Client: The target is a putative pterin-4-alpha-carbinolamine dehydratase from Micromonosporaceae, and the site is a mostly helical surface mixing hydrophobic and charged side chains.

The target sequence is: MRALFGGRAKHDYLSDALTLLSGWTREGEQIRRTLVIDDTQHAALTERVKVVADALHLRPEISRRADRTQIRVGHGQEPLSEGEVLLAARIEDAYRAVTQS

The starting minibinder is: SLTPEEQAYNTKTAMAETPVEIMANQKRPGDPGAQRRIAELERIYGRLAARWSALLEEVARLRAQ

Folding the sequences together gives this model.
Amino acid sequence: MRALFGGRAKHDYLSDALTLLSGWTREGEQIRRTLVIDDTQHAALTERVKVVADALHLRPEISRRADRTQIRVGHGQEPLSEGEVLLAARIEDAYRAVTQS
Amino acid sequence: SLTPEEQAYNTKTAMAETPVEIMANQKRPGDPGAQRRIAELERIYGRLAARWSALLEEVARLRAQ
């Protein structure tokens, strides 16, 4: 019976989530995603990201240079929040929707 | 249809969302419903982790062919 393992120390779930978002690079208190996508995919991704970010009351920075789109999340001066990590996970959903169908 | 690689990616993303929902429910420590949801999410996380590990093994096997 596994009831013997019912008690748990407080778990650092935010750290777990960041580890699982391995396509994201941490730069201080920001995280960054760089994607190689074409202009059509960039436009579609940007629209999806803005919708999700607005729903979360967050303002990611999206930039485009040549075939690369960069998305930055976080203030830089405050620790990353749960919402910011959720936004990164939602951005991965948006990326899949734009590229894997 | 999804490839095993796409399934692994989707599973990993779902895993990343689970800790965030746990933290949201932890903000209501006196709510028995939130506490039950946390326990459920911890079980979901365990199942997703096992699935993710299995999918990574499948992808590795396919790449070795």

How do they meet?

Consultant: Mainly through binder helix 1, which lies across the target's Y13, A17, L20, L21, V85 and L86, with charged target residues such as E82, R90 and D93 alongside. Every structure and change in binding here is computed, not measured.

Client: How does the binder mutation V20A, in helix 1, fare?

Consultant: It is predicted to be deleterious. Binder V20 rests against the target's E82, V85 and L86, and with alanine the model cannot place the binder reliably. This design may depend on the hydrophobic surface that valine buries.

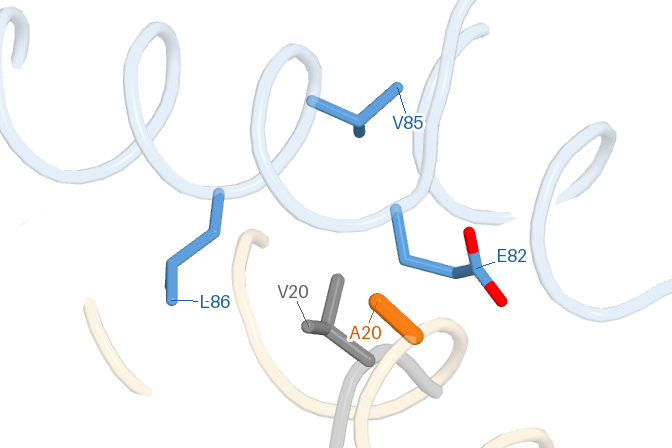
V20A is overlaid on the earlier pose near target E82, V85 and L86, with the old side chain gray, the new one orange and target residues blue. In every panel, a dashed line is a polar contact in that particular model; the text follows the consensus of the predictions, so the two can differ.

Client: What about Y45L, in helix 2?

Consultant: It scores below the starting design. Binder Y45 only grazes target L20, yet the leucine mutant has no dependable bound arrangement. So light a contact does not explain the loss.

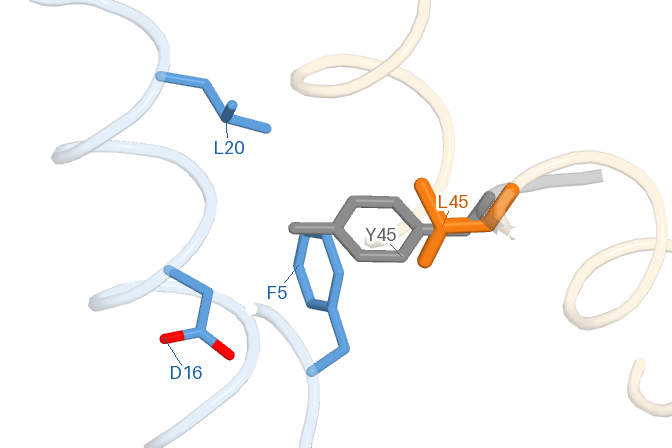
Y45L is shown with target F5, D16 and L20.

Client: And P19L, in helix 1?

Consultant: Predicted affinity rises sharply, making this the best design so far. Leucine keeps proline's contacts with target Y13 and A17 and adds D16, while binder A16 now touches target A17. Leucine probably fills this patch better, and it restores the backbone NH that proline cannot offer a helix.

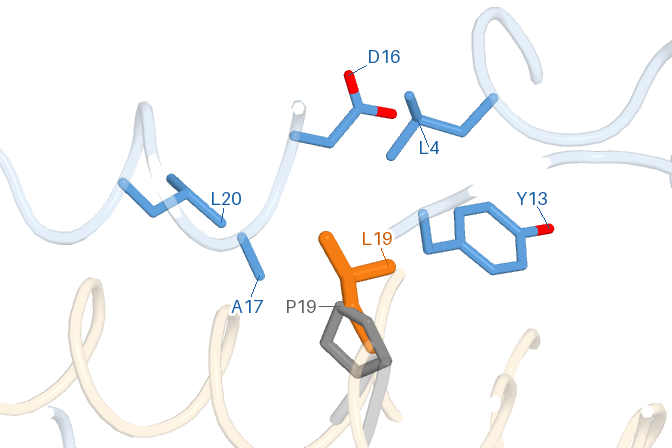
P19L is shown among target L4, Y13, D16, A17 and L20.

Client: With that leucine in place, what does L19Y do?

Consultant: It is predicted to be very harmful, so leucine stays. Tyrosine touches the same target residues, Y13, D16 and A17, and reaches L20 too. Extra contact need not mean better fit, and the rigid ring with its polar hydroxyl may suit this space poorly.

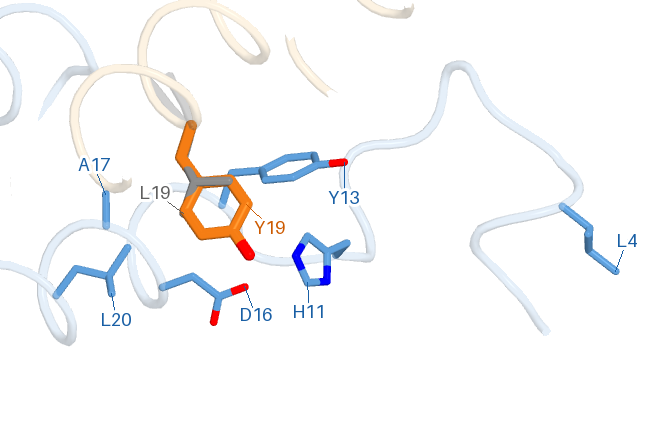
L19Y appears beside target Y13, D16, A17 and L20.

Client: How about K12L with Q26Y, both in helix 1?

Consultant: This mutant scores far below the best design so far. Binder K12 lies against target L20 and hydrogen-bonds to S22, and binder Q26 touches target Y13, but the mutant's placement is uncertain. Leucine's side chain cannot make that hydrogen bond, though either mutation could be responsible.

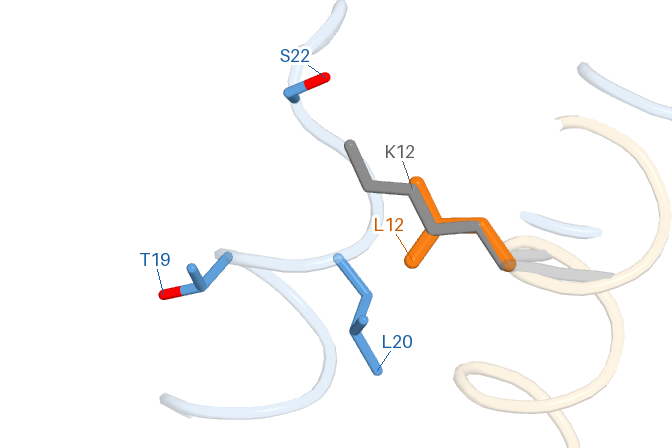
K12L is overlaid on the earlier pose near target T19, L20 and S22.

Client: And Y9H with L19W, on the same helix?

Consultant: By the model, the pair is much less likely to bind. Beforehand, binder Y9 hydrogen-bonds to target E92 and leans on R96, while binder L19 covers target Y13, D16 and A17. Afterward, no convincing complex emerges. Tryptophan may be too bulky, but this mutant cannot separate the two effects.

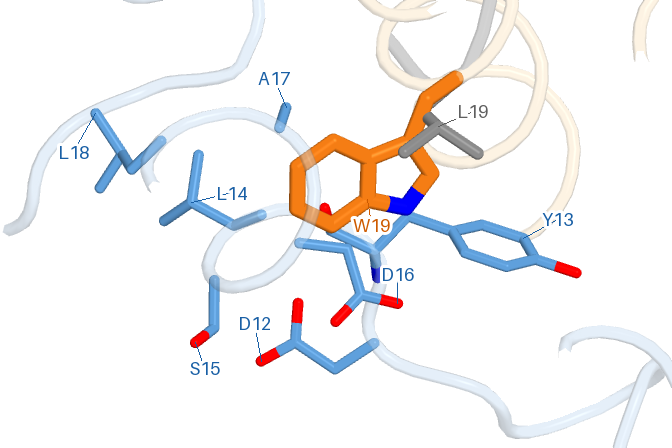
L19W is overlaid on the earlier pose beside target residues D12 through L18.

Client: What happens with E17D in helix 1 and E42A in helix 2?

Consultant: Predicted affinity falls steeply. Aspartate keeps the salt bridge to target R90 and stays near the like-charged D93, but loses glutamate's contact with target A89, as does binder T13. Alanine gives up binder E42's contact with target F5. Either shortening could matter.

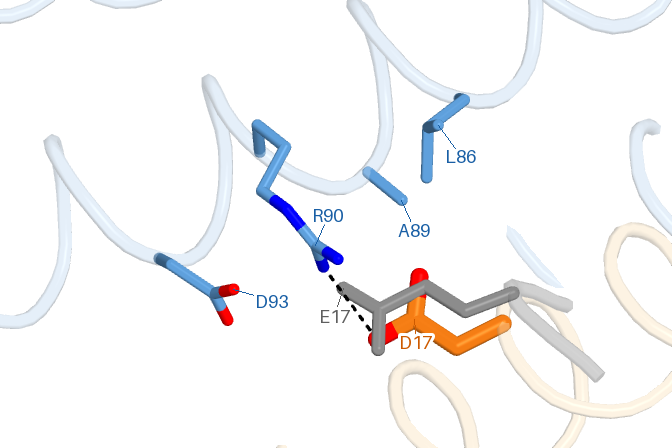
E17D is shown with target L86, A89, R90 and D93.

Client: What of A24Y, in helix 1?

Consultant: It is predicted to be neutral and is not kept. Alanine just brushes target E82, whereas tyrosine rests on it and hydrogen-bonds to the backbone of target G83. That bond may only repay the cost of displacing water.

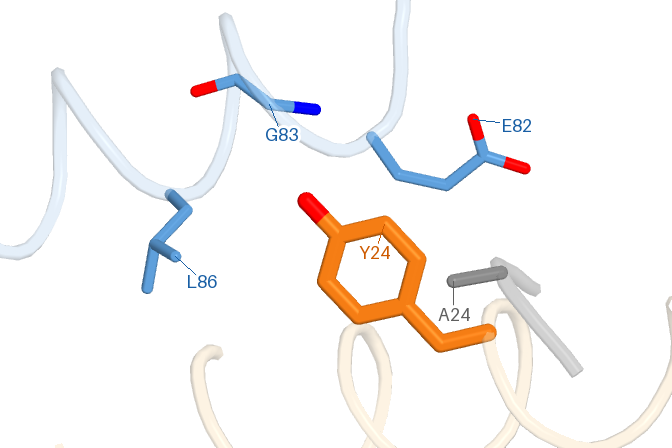
A24Y appears beside target E82, G83 and L86.

Client: And nearby I22M?

Consultant: It scores below the best design so far. Both side chains lie against target Y13, so the contacts offer no explanation. Methionine's greater flexibility may make it costlier to hold still.

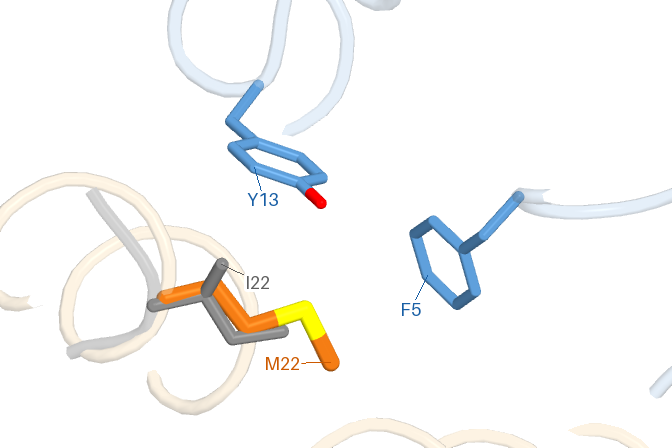
I22M is shown with target F5 and Y13.

Client: How does M15W, in helix 1, fare?

Consultant: It is predicted to be strongly deleterious. Binder M15 sits against target L20, and with tryptophan the model finds no trustworthy placement. A broad, rigid ring probably cannot fit where the slender methionine does.

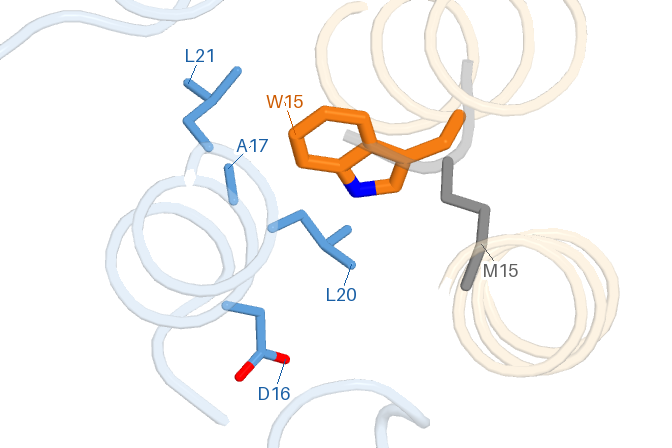
M15W is shown among target D16, A17, L20 and L21.

Client: What does E42Q do in helix 2?

Consultant: Predicted affinity hardly moves, and glutamate stays. Glutamine preserves the contact with target F5, which binder I22 now touches too. The negative charge seems dispensable in this design.

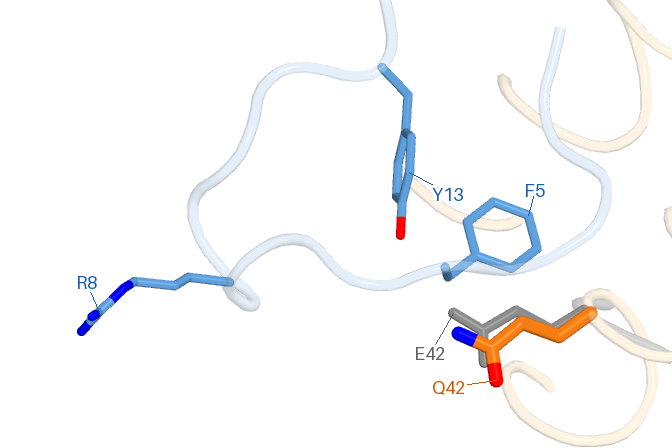
E42Q appears with target F5, R8 and Y13.

Client: What about V20A again, now that the binder carries L19?

Consultant: Here it is predicted to be beneficial, and it joins P19L in the best design so far. Alanine retains valine's contacts with target E82, V85 and L86. Binder A24 and K27 also settle against target E82, and binder Y45 against target L20. Perhaps, once the neighboring leucine anchors the helix, a smaller residue lets it sit closer. The same mutation can have opposite effects in different backgrounds.

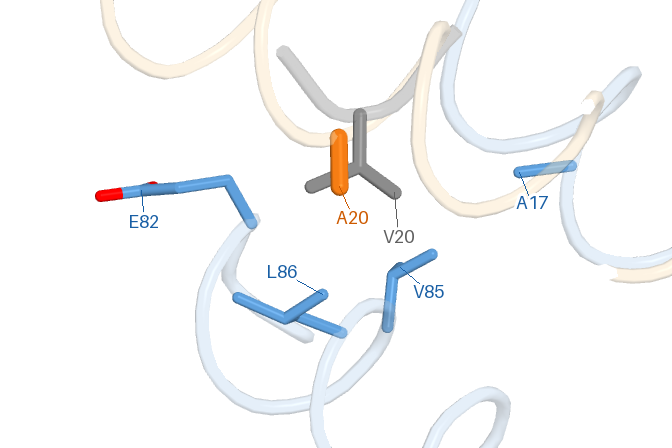
V20A is shown with target A17, E82, V85 and L86.

Client: And Q26E, further along helix 1?

Consultant: It scores about level with the best design so far and is not adopted. Either residue touches target Y13. Binder N10 gains a hydrogen bond to target R96, while binder E6 loses its salt bridge there, and binder E42 and Y45 leave target F5. These shifts may cancel out.

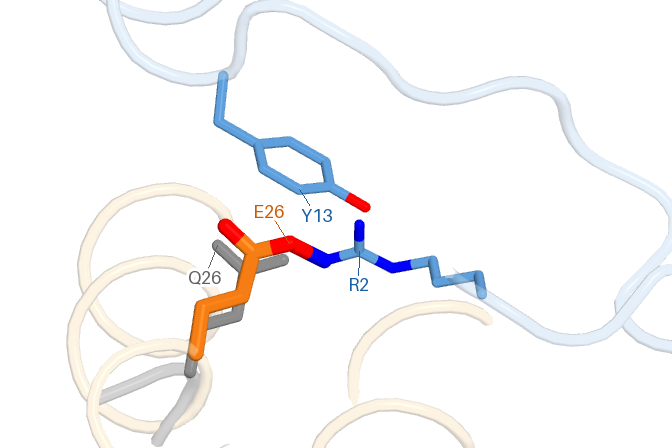
Q26E appears beside target R2 and Y13.

Client: What does Y9H do alone?

Consultant: It is predicted to be harmless but no help, so tyrosine stays. Histidine still touches target E92 and R96, with its hydrogen bond going to D93 instead of E92. Binder M23 gains contacts while binder E6, K12 and T13 lose some. This tolerance points toward L19W as the trouble in the earlier pair, although the background differs.

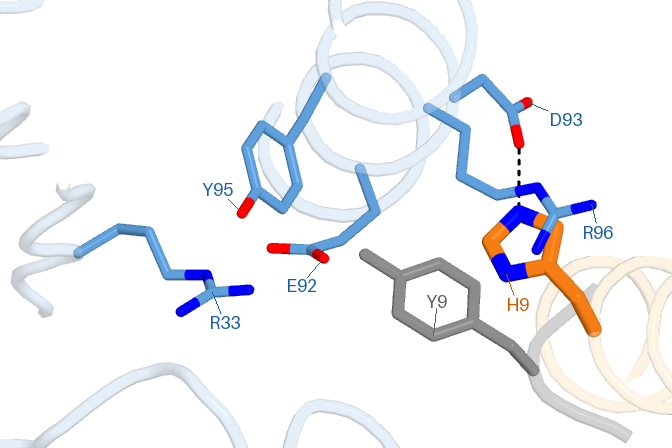
Y9H is shown among target R33, E92, D93, Y95 and R96.

Client: How about K27A, at the end of helix 1?

Consultant: Predicted affinity falls. Lysine lies along target E82 and forms a salt bridge with it, whereas alanine scarcely reaches it. Binder A20 and A24 also lose touch with target E82, suggesting that the charge pair holds this end of the helix down.

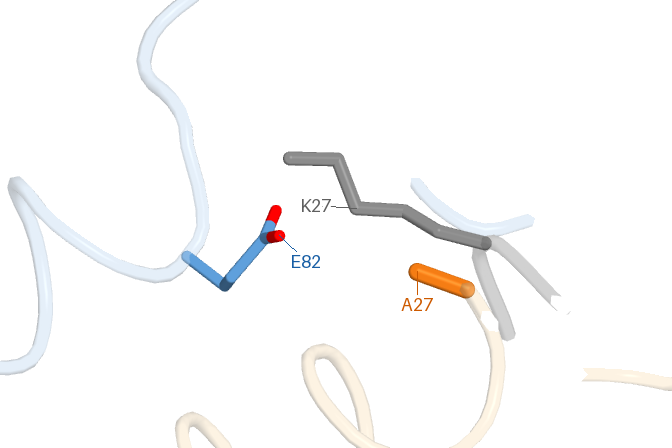
K27A is shown with target E82.

Client: And M15V with E17P, in the middle of that helix?

Consultant: Together they are predicted to be very harmful. Binder M15 contacts target L20, and binder E17 touches target L86 and A89 and pairs with R90, but the mutant has no reliable docked position. Proline may disrupt the helix and valine may be too short, though neither effect is isolated.

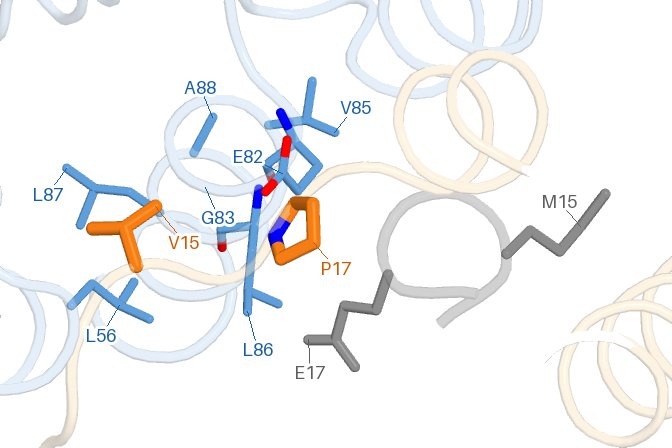
M15V and E17P are overlaid on the earlier pose, with target residues including E82, V85 and L86.

Client: What about T13R with A16V, in the same stretch?

Consultant: The pair scores above the best design so far, and both are carried forward. Arginine keeps threonine's contact with target A89 and adds a salt bridge to D93, despite the target's positive R90 nearby. Valine meets target L20 and L21 as alanine does, with more hydrophobic surface. Binder Y9 shifts from target E92 to D93, and binder M23 gains target S81 and V85. The benefit could come from charge pairing, fuller packing or both.

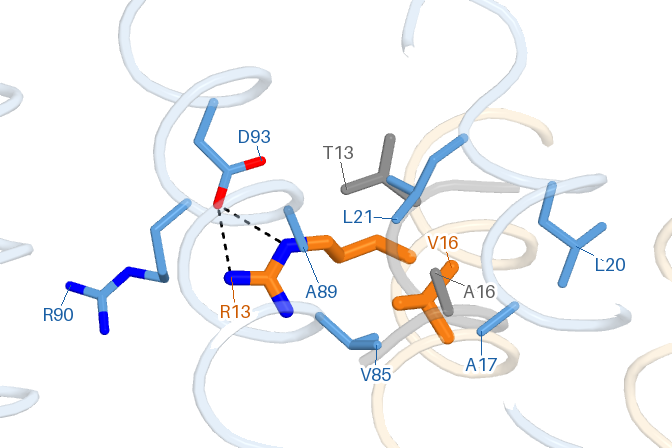
T13R and A16V appear with target L20, L21, A89, R90 and D93.

Client: And Y9L with L19H, also in helix 1?

Consultant: The model makes this mutant far less likely to bind, and leaves its position on the target unresolved. Leucine cannot reproduce binder Y9's hydrogen bonds to target D93, and histidine puts a polar ring where binder L19 meets target Y13, D16 and A17. Either could be costly.

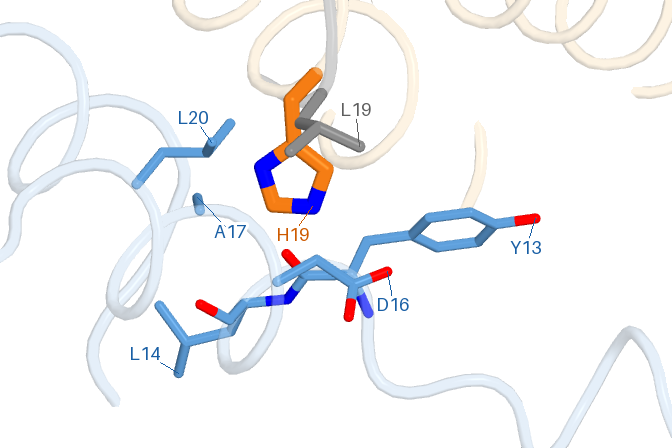
L19H is overlaid on the earlier pose near target Y13, L14, D16, A17 and L20.

Client: Which design ranks highest overall?

Consultant: The one carrying T13R, A16V, P19L and V20A. Its predicted binding is far better than the starting design's, and its interface is modelled with confidence.

Its sequence is: SLTPEEQAYNTKRAMVETLAEIMANQKRPGDPGAQRRIAELERIYGRLAARWSALLEEVARLRAQ

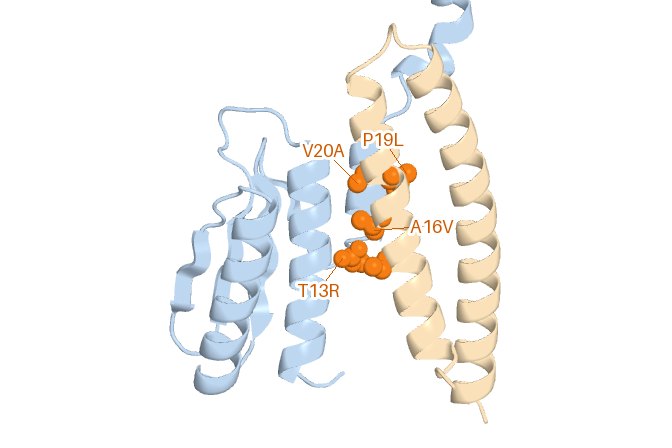
The whole final complex shows the target in pale blue and the binder in pale orange, with side chains that differ from the start as orange spheres.

Client: So what does this target want from a binder?

Consultant: The predictions favor a helix with a closely fitted hydrophobic face. Leucine at binder position 19, over target Y13, D16 and A17, gives the largest modelled gain, and with it present, alanine is preferred to valine at binder position 20. Binder M15 and V16 cover target L20, while binder I22 and M23 cover target Y13.

Around that face, they favor positive side chains opposite the target's acids: binder K27 with target E82, and binder R13 with target D93, though the evidence for R13 is shared with V16. Binder position 9 accepts either tyrosine or histidine, both hydrogen-bonding rings. On helix 2, tyrosine is preferred to leucine at position 45.

They argue against rings like tyrosine's at binder position 19, tryptophan at 15, methionine at 22 and removing the lysine at 27. Proline within the binding helix also looks best avoided.